Researcher: A lone tyrosine stands out among the acidic and aliphatic side chains at this site on an anti-sigma factor antagonist from Planctomycetota.

The target sequence is MTIATAHCFYVERVRDVTVVCFTVNGLDEDNYEAVSEELLEFVTLVTANGPAQVVVELSPIRRIDELGVAMLHALHDSIAEAGGTTIFCRLSPVVSSAIREAGLLSTFDIRNTRGDAMWSF

The starting minibinder, 69 residues long, is MKIEEIIEILEKEGKNSPKAKRVAKKLRKRLKENPGNLKVLDIIFWIKVGLGISLYELAERIIEKIRRL

Folding the sequences together gives this model.
């Protein structure tokens, strides 16, 4: 099953891990409605058959505001509520700073590379 | 209708919060425009995004009440 309508990111399946790869450069008030719609469709599909193992690559993201962080948090929590796990990787300094300012560094599992994130599963 | 009851919970519990009011208005508009497309998961997700990190305790309280329906 694929996410046929996703325009803000694409999804790869690598073994039992699902990888979200953003195609936009920002997560902010300008696009949060569109990104949230696509993330919600993704969460619905990926959790349909039990706990999901998800890696989120953030390397393209160079702009983020409070709404962008809230989207990442909502994604993380929705997967966790279904018994799954989310690992974020390849964060820019801007994204790292925003997550720190929101108090989420201890909540999010953050790794340097996709490889490091994959080895955690 | 369960979806209507869920939005009413958000409206009641969030009546003193501008962010919660904006989320409720968005959800009411979506319900009016596409009545069959709004699910409980959608509402919970939009509450989490719209209330954000700053109103986490309010969001969790509202979500807990929604889940008891």

How do the two meet?

Modeller: All the structures and effects here come from prediction rather than measurement, and real binding may differ. That tyrosine, target Y32, lies on a mostly helical surface, against which the binder's third helix sets F45, W46 and V49. Around them, binder K19, K26 and R30 form salt bridges with target E66, E33 and E37 respectively, while binder K48 and R67 pair with target E81. Each trial makes a mutation in the best binder so far, the template.

Researcher: What does F45V do, in the third helix?

Modeller: The modelled interaction gets much weaker. Binder F45 rests against target S36, L39, L40 and A74, spanning a largely nonpolar patch between helices. With valine, the binder cannot be placed reliably, so there are no new contacts to read. A short, branched side chain probably cannot fill the space the ring occupies.

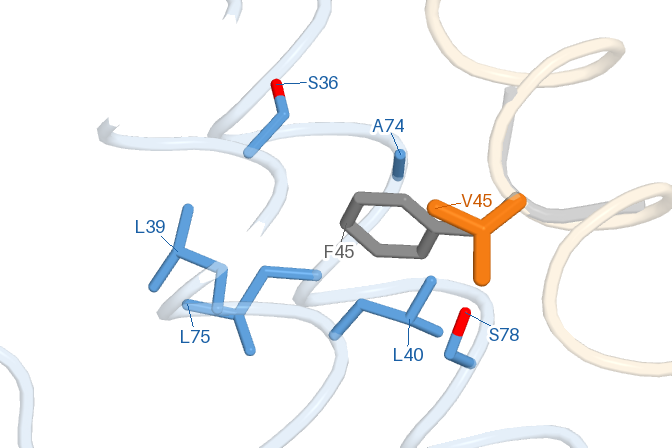
F45V laid onto the template's pose near target S36, L39, L40 and A74, with the old side chain gray, the new one orange and target residues blue. These views use one predicted model apiece and draw its polar contacts as dashes; the text counts only contacts that most of the models share.

Researcher: And a longer side chain, with F45M?

Modeller: The predicted effect is again strongly negative, and no dependable arrangement of the complex emerges. Methionine is hydrophobic and reaches farther than valine, but it is slender and flexible. This suggests that reach cannot replace the broad, rigid face of phenylalanine.

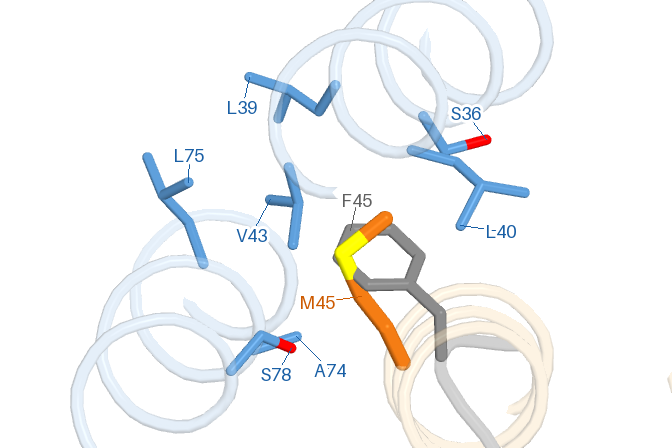
F45M, with target S36, L39, L40, V43 and A74 nearby.

Researcher: How does F45L fare?

Modeller: It makes the modelled interaction far weaker, leaving the binder's placement uncertain. Leucine is bulky and well suited to helices, so the likely shortfall is shape: its forked end may not cover the target patch as a flat ring does.

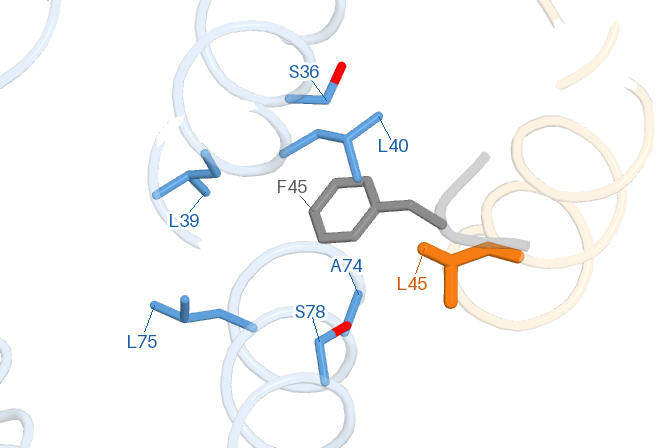
F45L among target S36, L39, L40 and A74.

Researcher: What about D42T, a turn earlier on that helix?

Modeller: The predicted effect is negative. Threonine leans on target L40 just as aspartate does, and binder W46 even gains contact with target Y32, so the contacts do not explain the loss. Aspartate is often favorable near the start of a helix, which may matter here.

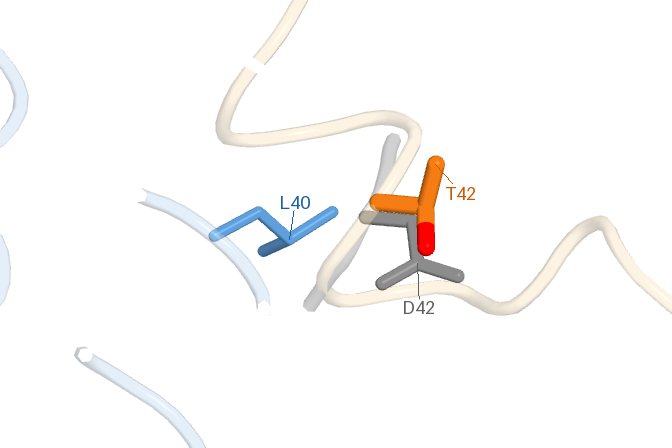
D42T beside target L40.

Researcher: What happens with F45D?

Modeller: The modelled interaction weakens greatly, with no trustworthy pose. Aspartate removes the ring and would bring a negative charge to target L39, L40 and A74. Burying that charge is probably costly, though the uncharged replacements suggest that losing the ring is already enough.

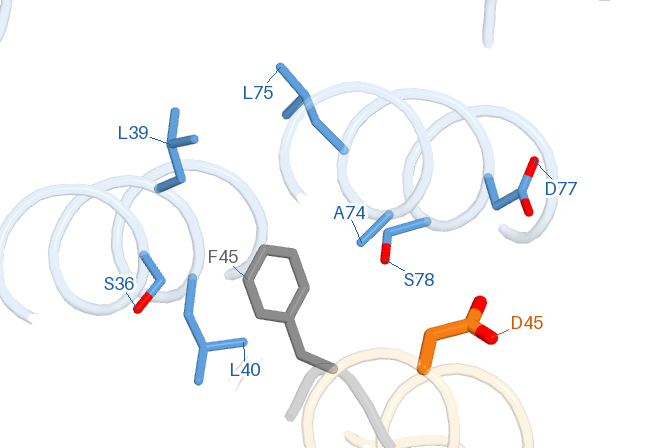
F45D near target L39, L40, A74 and D77.

Researcher: And D42Y?

Modeller: This has a large negative predicted effect. Tyrosine still lies against target L40, but its extra bulk finds no new partner. Since both a small and a large neutral replacement lose ground, aspartate's charge or its fit within the binder may count for more than contact area. The starting design remains the template.

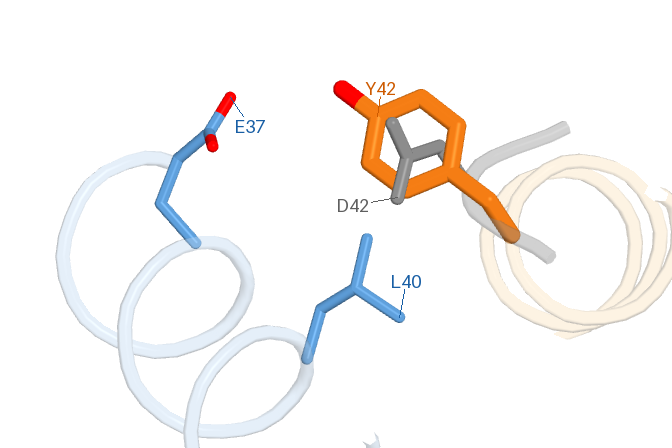
D42Y with target E37 and L40.

Researcher: Moving to the second helix, what does K19R do?

Modeller: The modelled interaction gets stronger, and K19R enters the template. Arginine keeps lysine's salt bridge to target E66. Binder I53 now also touches E66 and hydrogen-bonds to it through its own backbone, although binder K48 loses its bridge to target E81. Arginine's broad charged group may hold E66 where the binder's loop can engage it.

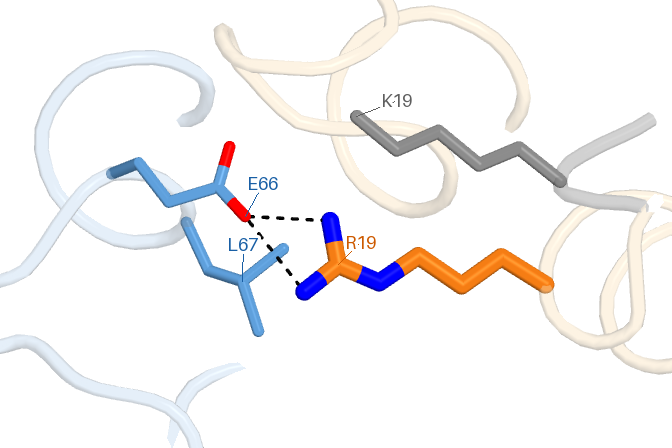
K19R next to target E66 and L67.

Researcher: What does F45L do in this new template?

Modeller: Once more the predicted effect is heavily negative. Phenylalanine here sits against target S36, L40 and A74, whereas the leucine variant has no reliable placement. The added contacts around target E66 apparently cannot make up for the ring.

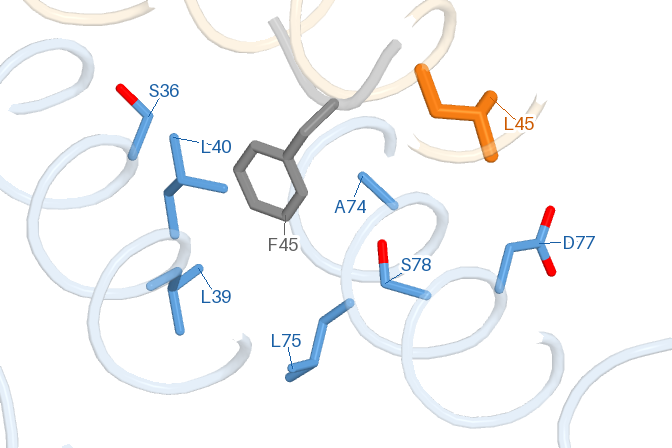
F45L surrounded by target S36, L39, L40, A74 and D77.

Researcher: How about G52N, in the loop after the third helix?

Modeller: The modelled interaction becomes much weaker. Like glycine, asparagine only grazes target E66, L67 and A70. But neighboring binder I53 loses its hydrogen bond and packing with E66, and binder W46 comes away from target L40, even as binder K48 regains target E81. Glycine may allow a tight turn that an added side chain disturbs.

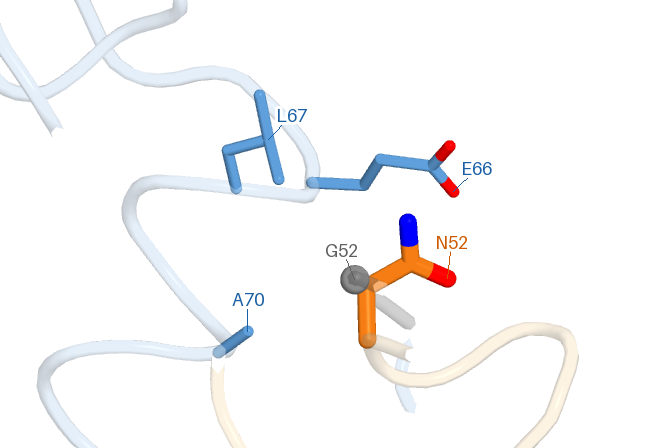
G52N facing target E66, L67 and A70.

Researcher: What comes of R30K, in the second helix?

Modeller: Its predicted effect is positive, so the template becomes K19R+R30K. Lysine preserves the salt bridge to target E37, and elsewhere binder K48 stops packing against target D77. Neither observation accounts for the gain, but arginine is evidently not always the preferred partner for a glutamate.

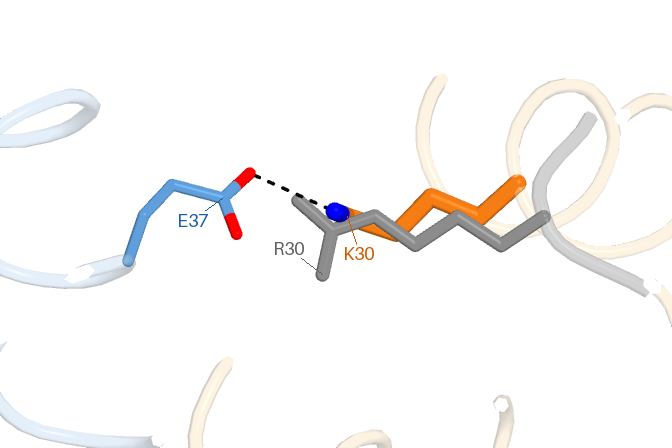
R30K opposite target E37.

Researcher: And P18K, near the start of that helix?

Modeller: The modelled interaction is essentially unchanged. Neither proline nor lysine makes a lasting contact with the target, so the added charge seems to find no partner. The template keeps proline.

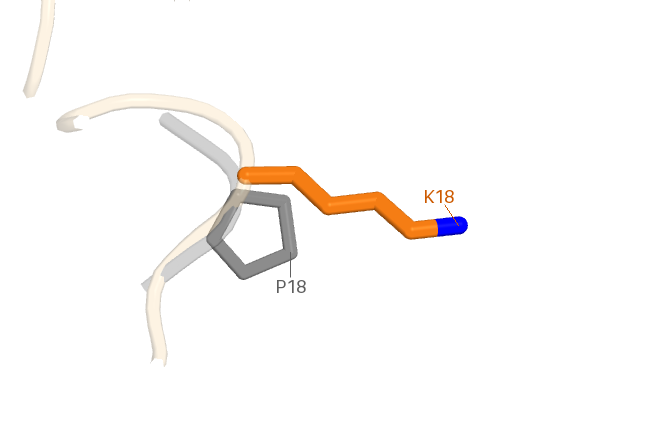
P18K, with no target residue close enough to draw.

Researcher: What does K26Y do, midway along the same helix?

Modeller: It weakens the modelled interaction. In this template, binder K26 forms salt bridges with target E33 and E37. Tyrosine instead rests on E33 and hydrogen-bonds to E37. Elsewhere, binder R22 gains a bridge to target E29, binder R19 packs against target E66, and binder I53's hydrogen bond shifts to the E66 backbone. These changes apparently do not repay the loss of a positive charge between acidic side chains.

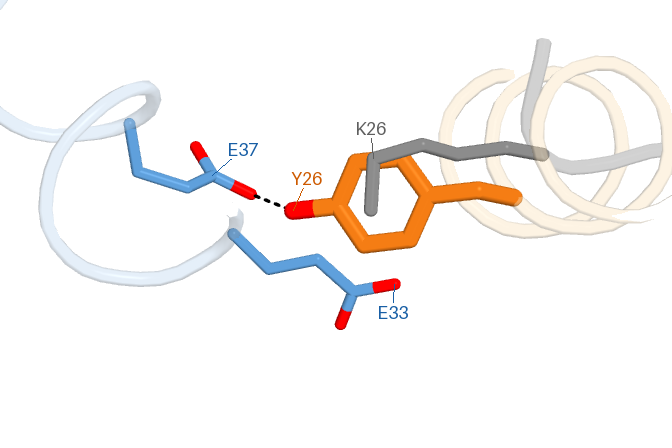
K26Y alongside target E33 and E37.

Researcher: How does K39T fare, in the loop before the third helix?

Modeller: The predicted effect is about neutral, and lysine stays. Neither residue engages the target consistently, which probably explains why shortening the side chain and removing its charge matter so little.

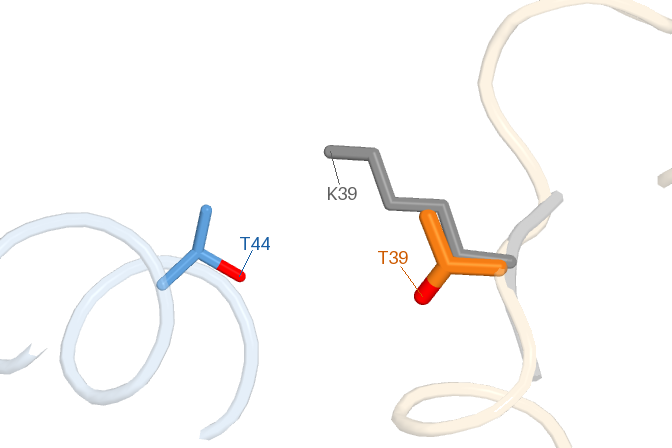
K39T, with target T44 in view.

Researcher: What about Y56R, in the fourth helix?

Modeller: With this mutation the modelled interaction strengthens, and it is carried forward. Tyrosine only brushes target H73, whereas arginine hydrogen-bonds to the backbone of target A102. Its long side chain ends in donors suited to a carbonyl oxygen, so the gain plausibly comes from exchanging a marginal contact for a directed one.

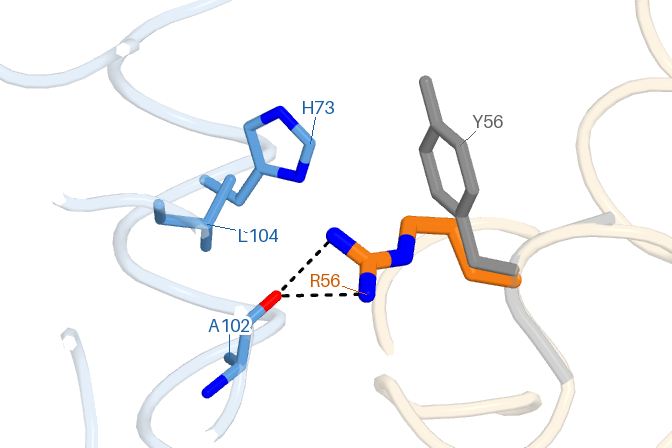
Y56R near target H73, A102 and L104.

Researcher: And I53M, in the loop leading into that helix?

Modeller: The modelled interaction stays about level, so the template retains isoleucine. Both residues make the backbone hydrogen bond to target E66 and nestle against target V69, A70 and A102. Methionine trades packing on E66 for target L104, while binder R19 picks up target L67 and binder K26 bridges to target E37. This nonpolar patch seems to accept either shape.

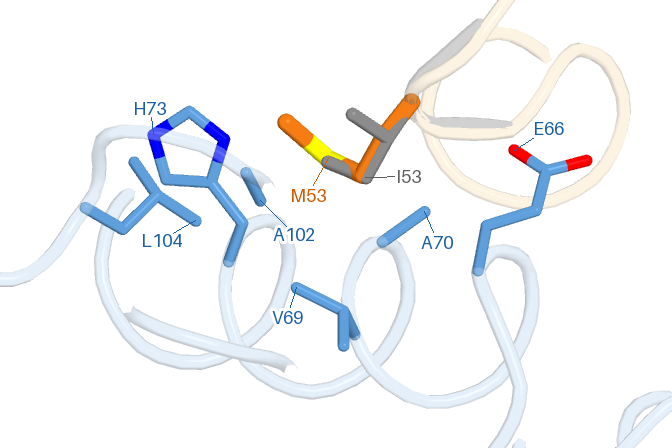
I53M against target E66, V69, A70, A102 and L104.

Researcher: What does R61K do, in the fourth helix?

Modeller: There is no appreciable predicted effect, and the mutation is not kept. The positive charge is conserved, and neither side chain has a stable partner on the target.

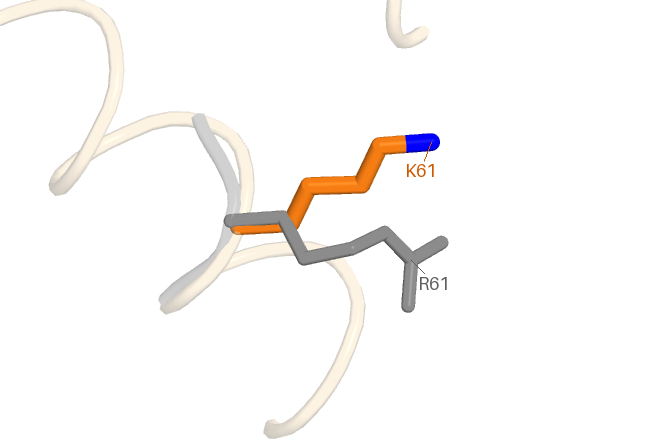
R61K, with no target residue within drawing range.

Researcher: And G50L, at the end of the third helix?

Modeller: The modelled interaction gets far weaker. Glycine only skims target Y32 and L67. Leucine presses against Y32, but binder V49 loses its own contact with that ring, and binder K26 no longer packs against target E33. Binder K30, F45 and K48 gain contacts with target E33, L39 and E81 respectively, without offsetting the loss. The added bulk probably nudges the helix out of its close fit.

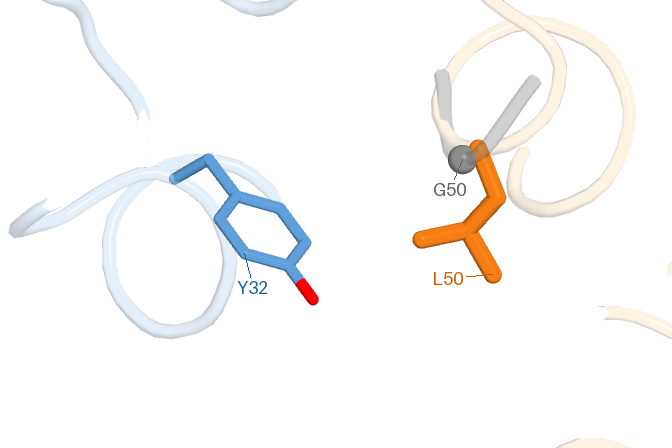
G50L beside target Y32.

Researcher: Which design comes out best overall?

Modeller: K19R+R30K+Y56R, whose modelled interaction is much stronger than the starting design's and whose interface is predicted with confidence.

Its sequence is MKIEEIIEILEKEGKNSPRAKRVAKKLRKKLKENPGNLKVLDIIFWIKVGLGISLRELAERIIEKIRRL

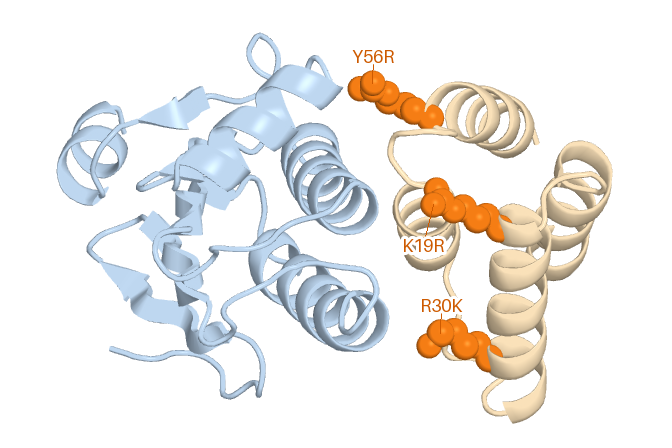
The whole final complex, with the target pale blue, the binder pale orange and the side chains of K19R+R30K+Y56R as orange spheres.

Researcher: So what does this target want from a binder?

Modeller: The predictions favor a hydrophobic core built on binder F45, lying against target S36, L40 and A74. Every replacement tried there is strongly negative, though none is aromatic. Binder W46 covers target E33, S36 and E37, and binder V49 meets target Y32 and M71, but no trial tests either directly. At binder position 53, isoleucine or methionine serves the patch around target V69 and A102.

Around that core, they favor positive side chains matched to their partners: binder R19 for target E66, binder K26 for target E33, binder K30 for target E37, and binder R56 for the backbone of target A102. The mutations tried at binder positions 18, 39 and 61, away from steady contact, change little. The predictions argue against exchanging binder D42 for threonine or tyrosine, trading binder K26 for tyrosine, or enlarging binder G50 and G52, where the absence of a side chain appears to let neighboring residues keep their contacts.